# A greasy strand face with charged neighbours: a nanobody meets CcdB

The site we look at here asks two things of a binder at once. Its middle is oily: side chains on neighbouring strands form a surface that water would rather leave, and a binder has to cover it with something equally oily. Beside that surface sit loops carrying charge of both signs, where a poorly chosen side chain meets repulsion or loses its water for nothing.

The target is the toxin CcdB from Mesorhizobium; CcdB toxins are known for poisoning DNA gyrase. The binder is a nanobody, a single antibody domain that reaches its target mostly through three loops, CDR1, CDR2 and CDR3. Every structure and every binding outcome in this talk is computed, not measured.

Target sequence: MARYDVFAGRVEGSYLLDVQSDLLDDFKTRVVIPLLPITMTPPPMRKLHPILEINGRKLIMATHLIATVPAKELGESRLNITRHHDDIVAALDMLFQGF

Starting nanobody: QVQLQESGGGLVQAGGSLRLSCAASERISRFAVMGWFRQGPGKEREFAAAILQVFLTTYYADSVKGRFTISRDNDKNTVYLQMNSLKPDDTAVYYCAATKKLPNLEHPSEDDFDYWGQGTQVTVSS

Folding the sequences together gives this model.
Amino acid sequence: MARYDVFAGRVEGSYLLDVQSDLLDDFKTRVVIPLLPITMTPPPMRKLHPILEINGRKLIMATHLIATVPAKELGESRLNITRHHDDIVAALDMLFQGF
Amino acid sequence: QVQLQESGGGLVQAGGSLRLSCAASERISRFAVMGWFRQGPGKEREFAAAILQVFLTTYYADSVKGRFTISRDNDKNTVYLQMNSLKPDDTAVYYCAATKKLPNLEHPSEDDFDYWGQGTQVTVSS
Repeated sequence: MARYDVFAGRVEGSYLLDVQSDLLDDFKTRVVIPLLPITMTPPPMRKLHPILEINGRKLIMATHLIATVPAKELGESRLNITRHHDDIVAALDMLFQGF
Repeated sequence: QVQLQESGGGLVQAGGSLRLSCAASERISRFAVMGWFRQGPGKEREFAAAILQVFLTTYYADSVKGRFTISRDNDKNTVYLQMNSLKPDDTAVYYCAATKKLPNLEHPSEDDFDYWGQGTQVTVSS
């Protein structure tokens, strides 16, 4: 598992984004954020809820729904979105720092 | 057109158990939240339990916490409410409810849910 790996979500059309540092790979848990269909969410908050394009689909990163899950429940990585690093980090900064 | 159908209600002695089922006409993975409300005689309809499908997180009203368990079977398109240690005060019509949009589950309200079943009667005798 690597940071910014994307796994299948439990809701149709959703995914889980792994935001945990690679330095913490020995833990049996991963910190994840849901990537949700736009139709499922309230209007996104600027910076906190970036809209990410993944394989031609636009998904909202529901950063406030950050959670820890058992690593064994994540399945296989579907892709890695390191190219979205700046948007992801800005969202995490907004969640934790407010700016 | 989404349809929800409850079943499993009936008459039960106090201290007994029942399991309610709610069958959905489409895949339950299309809903963000599914849950149960109930309306006792002469009372307003009140929240009982919900499951947030993103992480399968469960929420319960204080009056049922520890006695009721919500669960789902994705393959059967069904949500369940296991009701244990039933009390006469649990007598109500139980409604299945669902929404495709994320509600405020800290303070669940009828207005947060878009789809409703017809209800199933649960009667708990002394």

Both chains are numbered sequentially, not by an antibody scheme. On the target, Leu16, Val32, Pro34, Leu36, Ala67 and Val69 form the oily strand surface. Arg10, Val11 and Glu12 lie on one loop, and Thr39 and Met40 on a helix. In the starting nanobody, Phe55 of CDR2 covers much of the oily surface, with Val54 on Pro34 and Leu56 against Arg10. In CDR1, Ser29 and Arg30 hold Glu12, while Ala32 meets Met40. In CDR3, the backbone of Leu102 pairs with that of Met40.

Each variant is made from the best design so far, and replaces it only if it is predicted to bind better.

## Serine 29 to tyrosine

Per the model, serine 29 to tyrosine probably impairs recognition of the target, and badly. In CDR1, Ser29 forms a backbone-to-backbone hydrogen bond with the target's Glu12. For Tyr29 the model offers no placement it trusts, so there are no new contacts to read. A large, rigid ring may simply be hard to fit where a small serine sat.

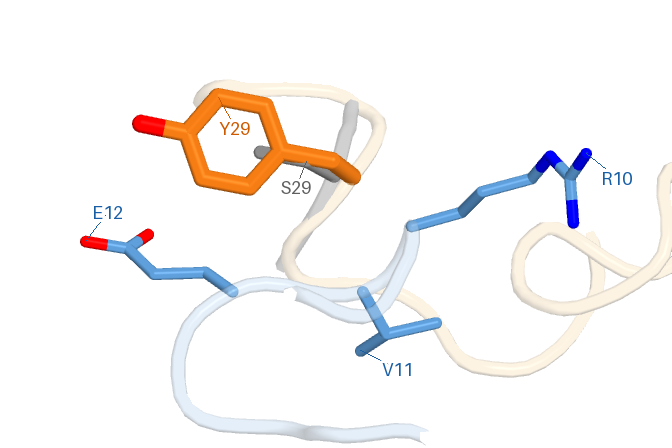
Serine 29 to tyrosine, with the old side chain gray, the new one orange and target residues Arg10, Val11 and Glu12 blue; the variant is laid onto the earlier design's pose. The close-ups each come from a single predicted structure, whose polar contacts are dashed; a bond that most other predictions lack is treated as absent in the text.

## Lysine 101 to asparagine

If this binder is edited by lysine 101 to asparagine, it is predicted to bind the target less strongly. Lys101, in CDR3, only grazes the target's Thr39 and Met40. Asn101 has no reliably modelled position. The mutation removes a positive charge and shortens the side chain, but such light contacts don't explain the loss.

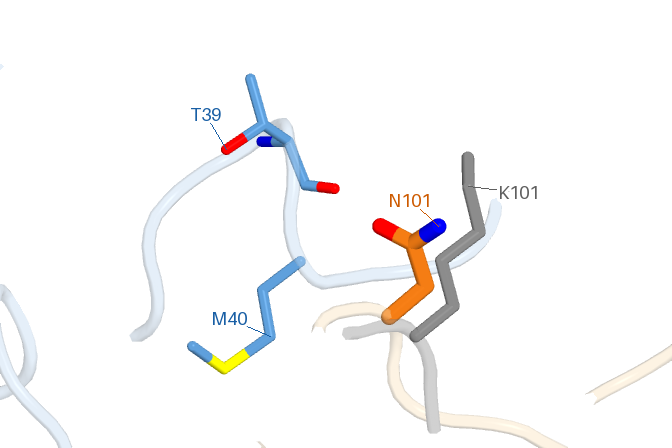
Lysine 101 to asparagine, near target residues Thr39 and Met40.

## Serine 29 to threonine, phenylalanine 31 to valine, phenylalanine 55 to tyrosine

With serine 29 to threonine, phenylalanine 31 to valine and phenylalanine 55 to tyrosine introduced together, the predicted affinity of the binder for the target falls sharply. Before the change, Ser29 pairs with Glu12 through its backbone, Phe31 lightly brushes Val11, and Phe55 covers Leu16, Val32, Pro34, Ala67 and Val69. Afterwards, none of the three has a dependable placement. Tyrosine's hydroxyl could be unwelcome on so oily a surface, but this variant can't separate that from the other two mutations.

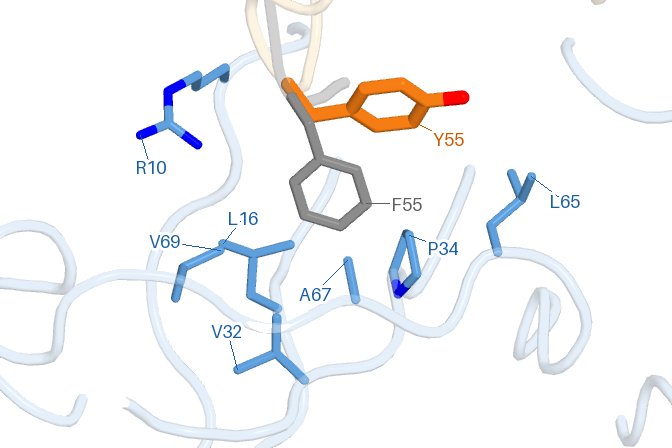
Phenylalanine 55 to tyrosine, laid onto the earlier design's pose, with target residues including Leu16, Val32, Pro34, Ala67 and Val69.

## Valine 54 to leucine

Valine 54 to leucine, compared with the best design so far, produces much looser predicted binding. Val54, in CDR2, rests against the target's Pro34; Leu54 can't be placed with confidence. Both are oily, so the difference may be one of shape: valine branches right beside the backbone, leucine one carbon further out.

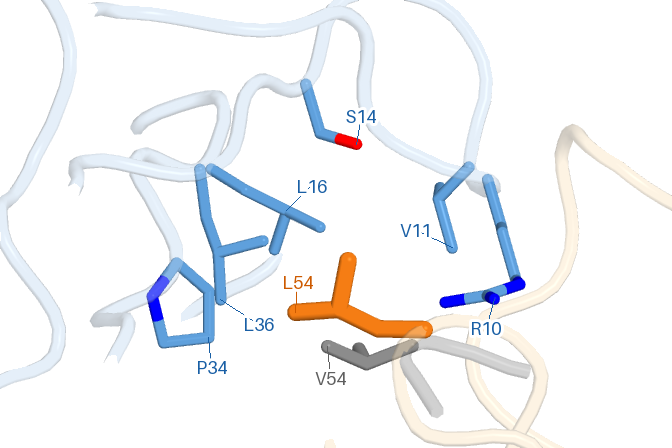
Valine 54 to leucine, laid onto the earlier design's pose, with target residues including Arg10, Leu16, Pro34 and Leu36.

## Arginine 30 to lysine, valine 54 to leucine, lysine 101 to isoleucine

Next, we evaluate arginine 30 to lysine, valine 54 to leucine and lysine 101 to isoleucine as a set. This binder is predicted to bind far more weakly than the best design so far. Arg30 had lain against Glu12 and formed a salt bridge with it, Val54 had met Pro34, and Lys101 had skimmed Thr39 and Met40. The model is unsure of all three replacements. Leucine 54 fares just as badly alone, so it may account for much of this; the shares of the other two stay unknown.

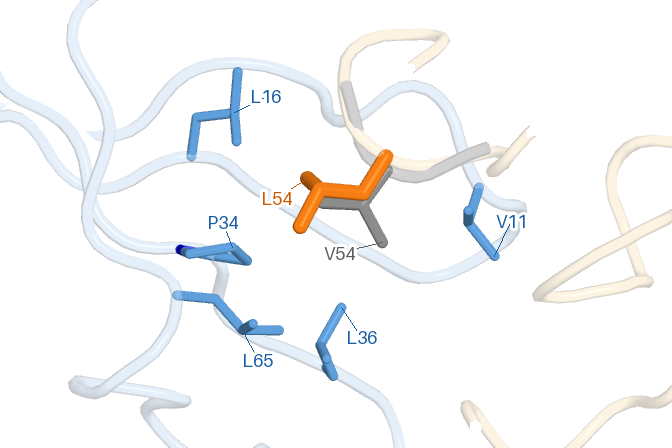
Valine 54 to leucine within the triple variant, laid onto the earlier design's pose, with target residues including Leu16, Pro34, Leu36 and Leu65.

## Leucine 56 to glutamine

Put simply, leucine 56 to glutamine makes this binder stick to the target much less tightly, by prediction. Leu56, in CDR2, lies against the target's Arg10, and the model finds no convincing position for Gln56. Glutamine is about as long as leucine but polar, so it probably gives up oily contact with the carbon part of the arginine chain.

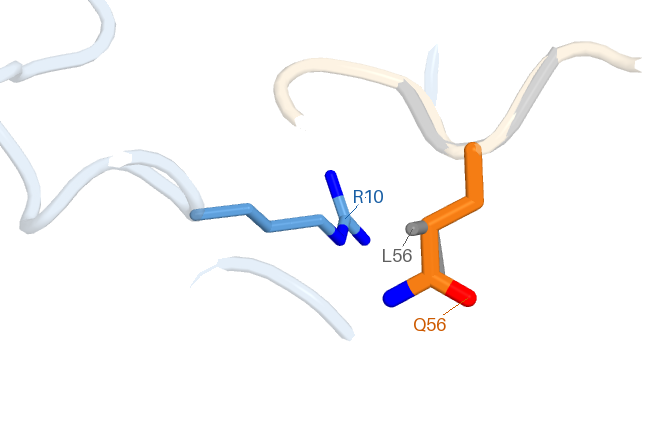
Leucine 56 to glutamine, laid onto the earlier design's pose, with target residue Arg10.

## Lysine 100 to phenylalanine

Per the model, lysine 100 to phenylalanine probably enhances recognition of the target, and it becomes the best design so far. Yet Lys100, in CDR3, only skirts Thr39 and Met40, and Phe100 does no more than skirt Met40. Elsewhere, Ser29 gains a further hydrogen bond to Glu12, while Arg30 loses its salt bridge with that residue. These contacts don't give a clear reason for the gain.

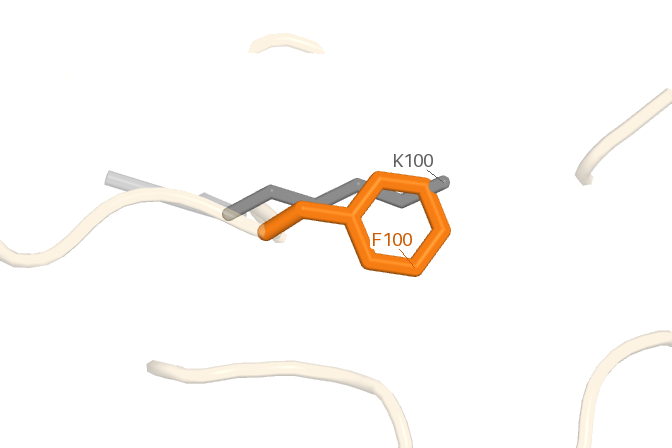
Lysine 100 to phenylalanine; no target residue is close enough to be drawn.

## Lysine 101 to threonine

If this binder is edited by lysine 101 to threonine, it is expected to bind the target less strongly. Here the new residue is placed, and it even sits more firmly against Met40 than the lysine did. The local contact improves while the prediction worsens. Loss of the lysine's charge may matter, though no charged partner on the target shows up.

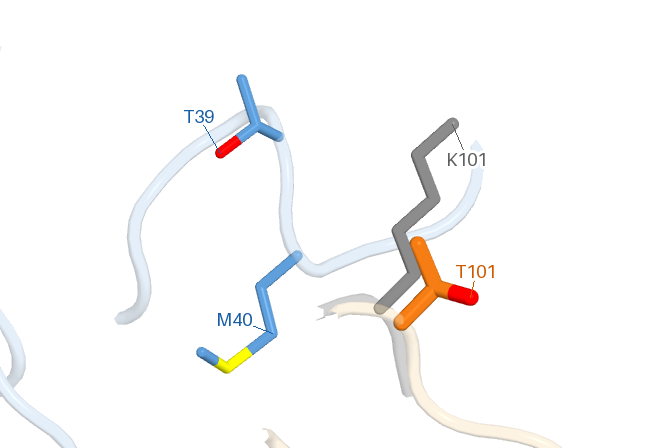
Lysine 101 to threonine, near target residues Thr39 and Met40.

## Phenylalanine 55 to leucine, lysine 101 to isoleucine, leucine 102 to arginine

With phenylalanine 55 to leucine, lysine 101 to isoleucine and leucine 102 to arginine introduced, the computed affinity of the binder for the target drops steeply. Phe55 had covered the oily strands, Lys101 had touched the helix lightly, and Leu102 had met Met40 through both its side chain and its backbone. No replacement has a pose worth trusting. Leucine offers less surface than phenylalanine, and arginine brings charge to an oily contact; either could hurt, and the variant doesn't say which does.

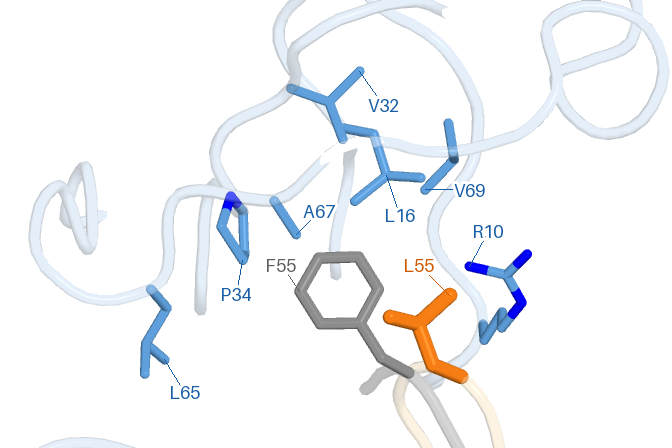
Phenylalanine 55 to leucine, laid onto the earlier design's pose, with target residues including Leu16, Val32, Pro34, Ala67 and Val69.

## Lysine 101 to phenylalanine

Lysine 101 to phenylalanine, compared with the best design so far, produces far looser binding in the model. The lysine makes only slight contact with Thr39 and Met40, and Phe101 has no settled position. A bulky ring in place of a slender charged chain may be hard to accommodate here, but the contacts can't confirm it.

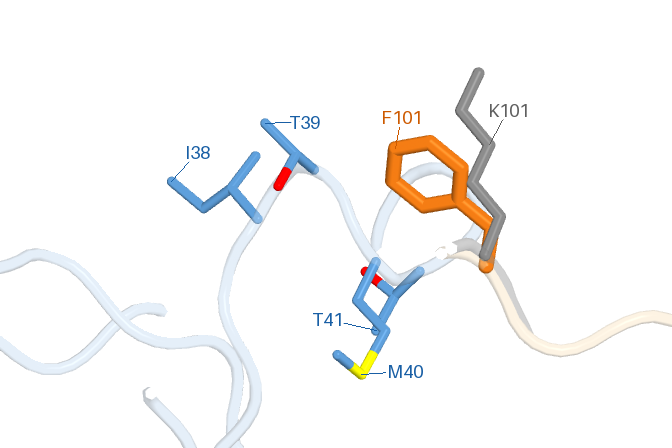
Lysine 101 to phenylalanine, laid onto the earlier design's pose, with target residues Ile38, Thr39, Met40 and Thr41.

## Arginine 30 to aspartate

Now we evaluate arginine 30 to aspartate. This binder is predicted to bind much more weakly than the best design so far. Arg30 lies against the target's Glu12; Asp30 isn't placed confidently. The likely reason is charge: the mutation swaps a positive side chain for a negative one beside a negative glutamate.

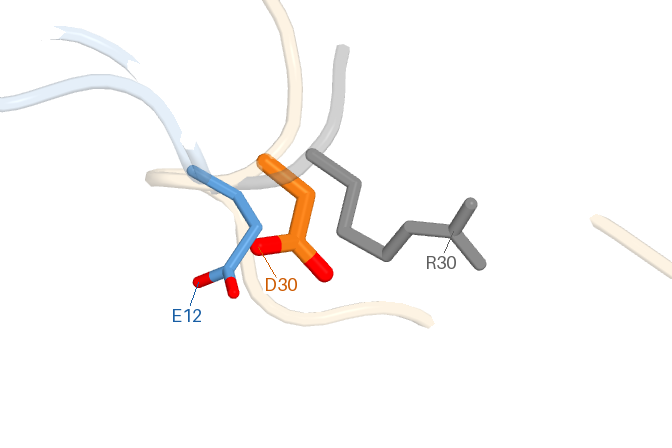
Arginine 30 to aspartate, near target residue Glu12.

## Phenylalanine 31 to valine

Put simply, phenylalanine 31 to valine makes this binder stick to the target far less tightly, according to the model. Phe31 has only a passing contact with the target's Val11, and Val31 has no credible placement. So small a contact can't explain so large a loss. Perhaps the ring helps CDR1 keep its shape, but that is a guess.

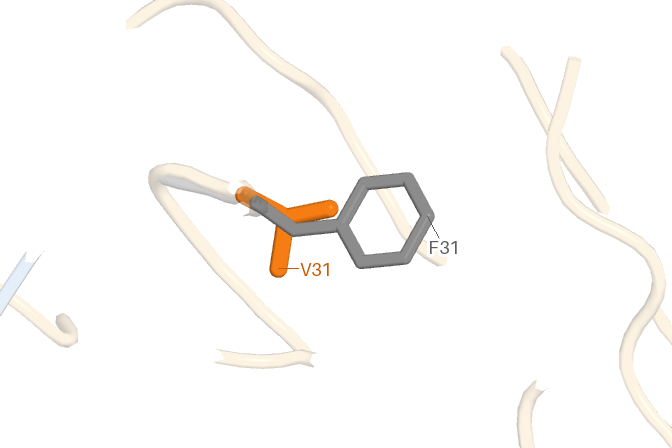
Phenylalanine 31 to valine; no target residue is close enough to be drawn.

## Arginine 27 to glutamine

Per the model, arginine 27 to glutamine probably impairs recognition of the target. In the best design so far, Arg27 of CDR1 forms a salt bridge with Glu12; Gln27 keeps no lasting contact with the target. Arg30 picks up a salt bridge with Glu12, but Ser29 loses its additional hydrogen bond there. Glutamine has no charge to offer the glutamate, and Arg30 apparently doesn't make up the difference.

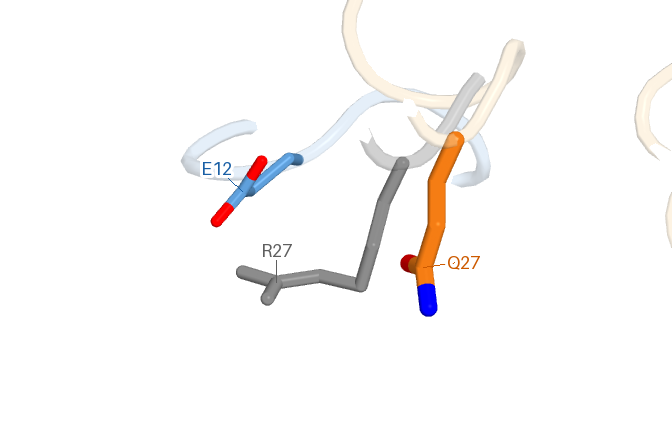
Arginine 27 to glutamine, near target residue Glu12.

## Serine 29 to methionine

If this binder is edited by serine 29 to methionine, it is predicted to bind the target about as strongly, so the best design so far stays in place. Met29 keeps the backbone pairing with Glu12 and loses the additional hydrogen bond. That extra bond may therefore be worth little, or the methionine may make up for it in some way the contacts don't show.

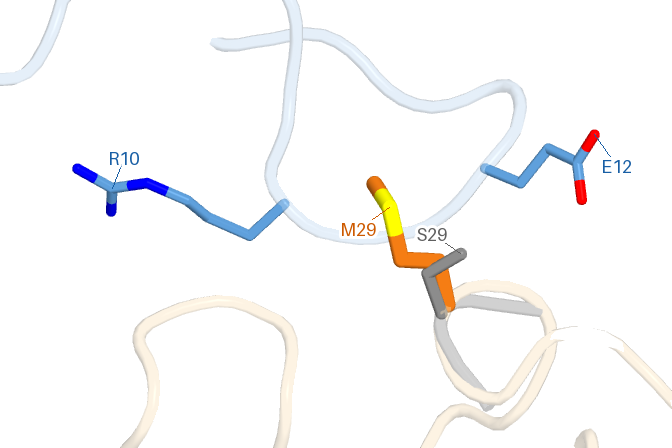
Serine 29 to methionine, near target residues Arg10 and Glu12.

## Alanine 32 to isoleucine

With alanine 32 to isoleucine introduced, the predicted affinity of the binder for the target rises, and the mutation is carried forward. Ala32, in CDR1, had met Met40; Ile32 instead reaches Leu36 on the oily strands. The backbone of Val54 also gains a hydrogen bond to Arg10, although the binder's Arg72 now sits uncomfortably near that same arginine, like charge to like. A larger oily side chain against leucine is the plausible source of the gain.

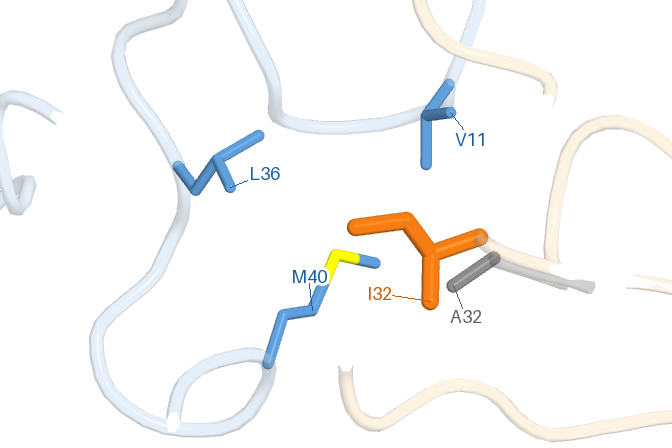
Alanine 32 to isoleucine, near target residues Val11, Leu36 and Met40.

## Leucine 102 to tryptophan

Leucine 102 to tryptophan, compared with the best design so far, produces looser predicted binding. Leu102 lies against the target's Pro42 and pairs with Met40 through its backbone. Trp102 keeps both contacts and adds Leu36 and Leu65, but Ile32 loses its place on Leu36. The big ring may be displacing a good neighbour.

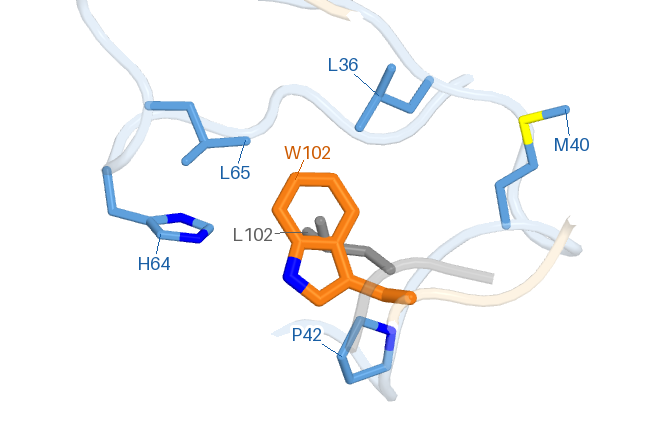
Leucine 102 to tryptophan, near target residues Leu36, Met40, Pro42, His64 and Leu65.

## Valine 54 to isoleucine, leucine 56 to tryptophan, phenylalanine 100 to lysine

We evaluate valine 54 to isoleucine, leucine 56 to tryptophan and phenylalanine 100 to lysine together. This binder is predicted to bind more strongly than the best design so far, and takes its place. Ile54 keeps Pro34 and adds Leu36, though the backbone hydrogen bond from position 54 to Arg10 goes. Trp56 still covers Arg10, and Lys100 touches the helix as lightly as Phe100 did. Arg30 regains its salt bridge with Glu12, the backbone of Phe55 now bonds to Arg10, and the crowding by Arg72 is relieved. Added oily and aromatic surface in CDR2 may help, but no single mutation can claim the gain.

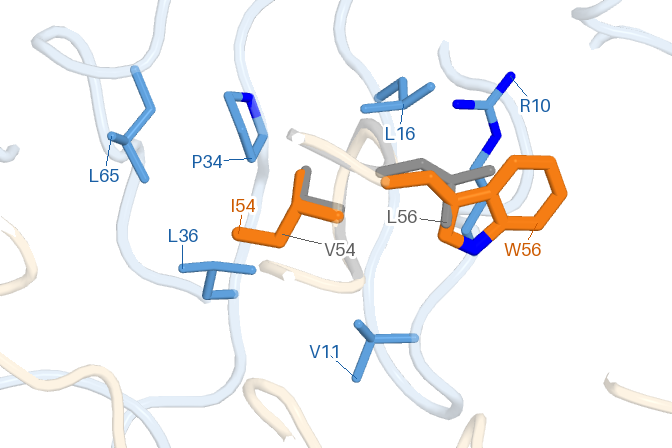
Valine 54 to isoleucine and leucine 56 to tryptophan, near target residues including Arg10, Leu16, Pro34 and Leu36.

## Arginine 27 to tyrosine, serine 29 to alanine, glutamine 53 to tyrosine

Put simply, arginine 27 to tyrosine, serine 29 to alanine and glutamine 53 to tyrosine together make this binder stick to the target much less tightly, as modelled. Tyr27 loses the salt bridge with Glu12, and Ala29 keeps the backbone pairing but not the additional hydrogen bond. Tyr53 grazes Arg10 and Val11 just as Gln53 did. Ile32 gains contact with Met40, while the backbone of Phe55 lets go of Arg10. Losing the positive charge at position 27 probably contributes, as it seems to with glutamine, but the three effects can't be separated.

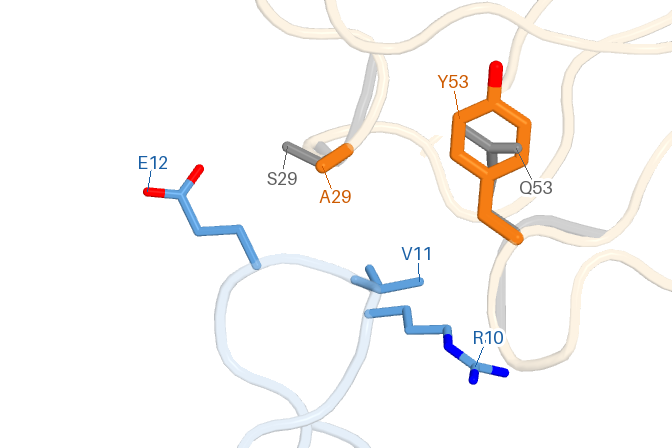
Serine 29 to alanine and glutamine 53 to tyrosine, near target residues Arg10, Val11 and Glu12.

## The best design overall

The best design overall carries isoleucine 32, isoleucine 54 and tryptophan 56, with position 100 back to its original lysine. It is predicted to bind far better than the starting nanobody, and the model is confident of its interface.

Final nanobody: QVQLQESGGGLVQAGGSLRLSCAASERISRFIVMGWFRQGPGKEREFAAAILQIFWTTYYADSVKGRFTISRDNDKNTVYLQMNSLKPDDTAVYYCAATKKLPNLEHPSEDDFDYWGQGTQVTVSS

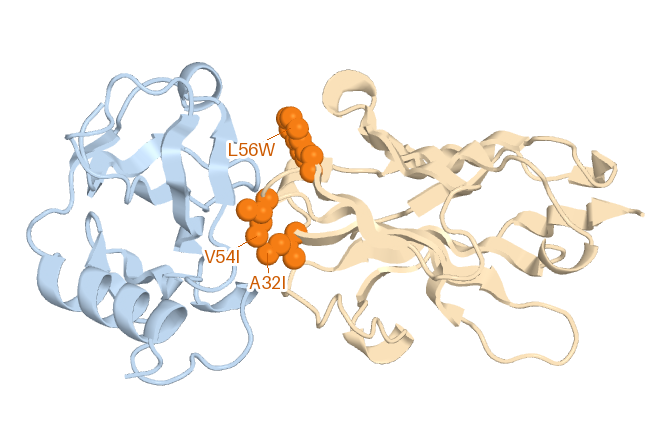
The whole final complex, with the target pale blue, the binder pale orange and the side chains that differ from the start shown as orange spheres.

## What this target wants from a binder

The predictions favor an oily CDR2 over the strands. Phe55 is the centrepiece: tyrosine and leucine there appear only in variants that do far worse, though always alongside other mutations. At position 54, they favor a side chain branched next to the backbone. Valine serves, isoleucine appears in the best design, and leucine does badly even alone. Position 56 wants an oily or aromatic side chain over Arg10, not a polar glutamine; tryptophan's own share of the gain is unproven.

In CDR1, the predictions favor positive charge facing Glu12. Arginine suits positions 27 and 30, and a negative charge at 30 is one to avoid. Position 29 contributes mainly through its backbone: methionine is tolerated, tyrosine is not. Phe31 is best kept, even though its contacts don't say why. Position 32 rewards an oily side chain big enough to reach Leu36.

In CDR3, leucine 102 is favored over the larger tryptophan, which gains contacts of its own but costs Ile32 its hold on Leu36. Lysine 101 is best left alone: asparagine, threonine and phenylalanine each do worse there, for reasons the contacts leave open. Position 100 remains unsettled, since phenylalanine helps at one stage and lysine returns as part of a later gain.

The broader lesson is to judge a mutation by the whole interface. Here, a side chain can improve its own contacts while the predicted binding gets worse.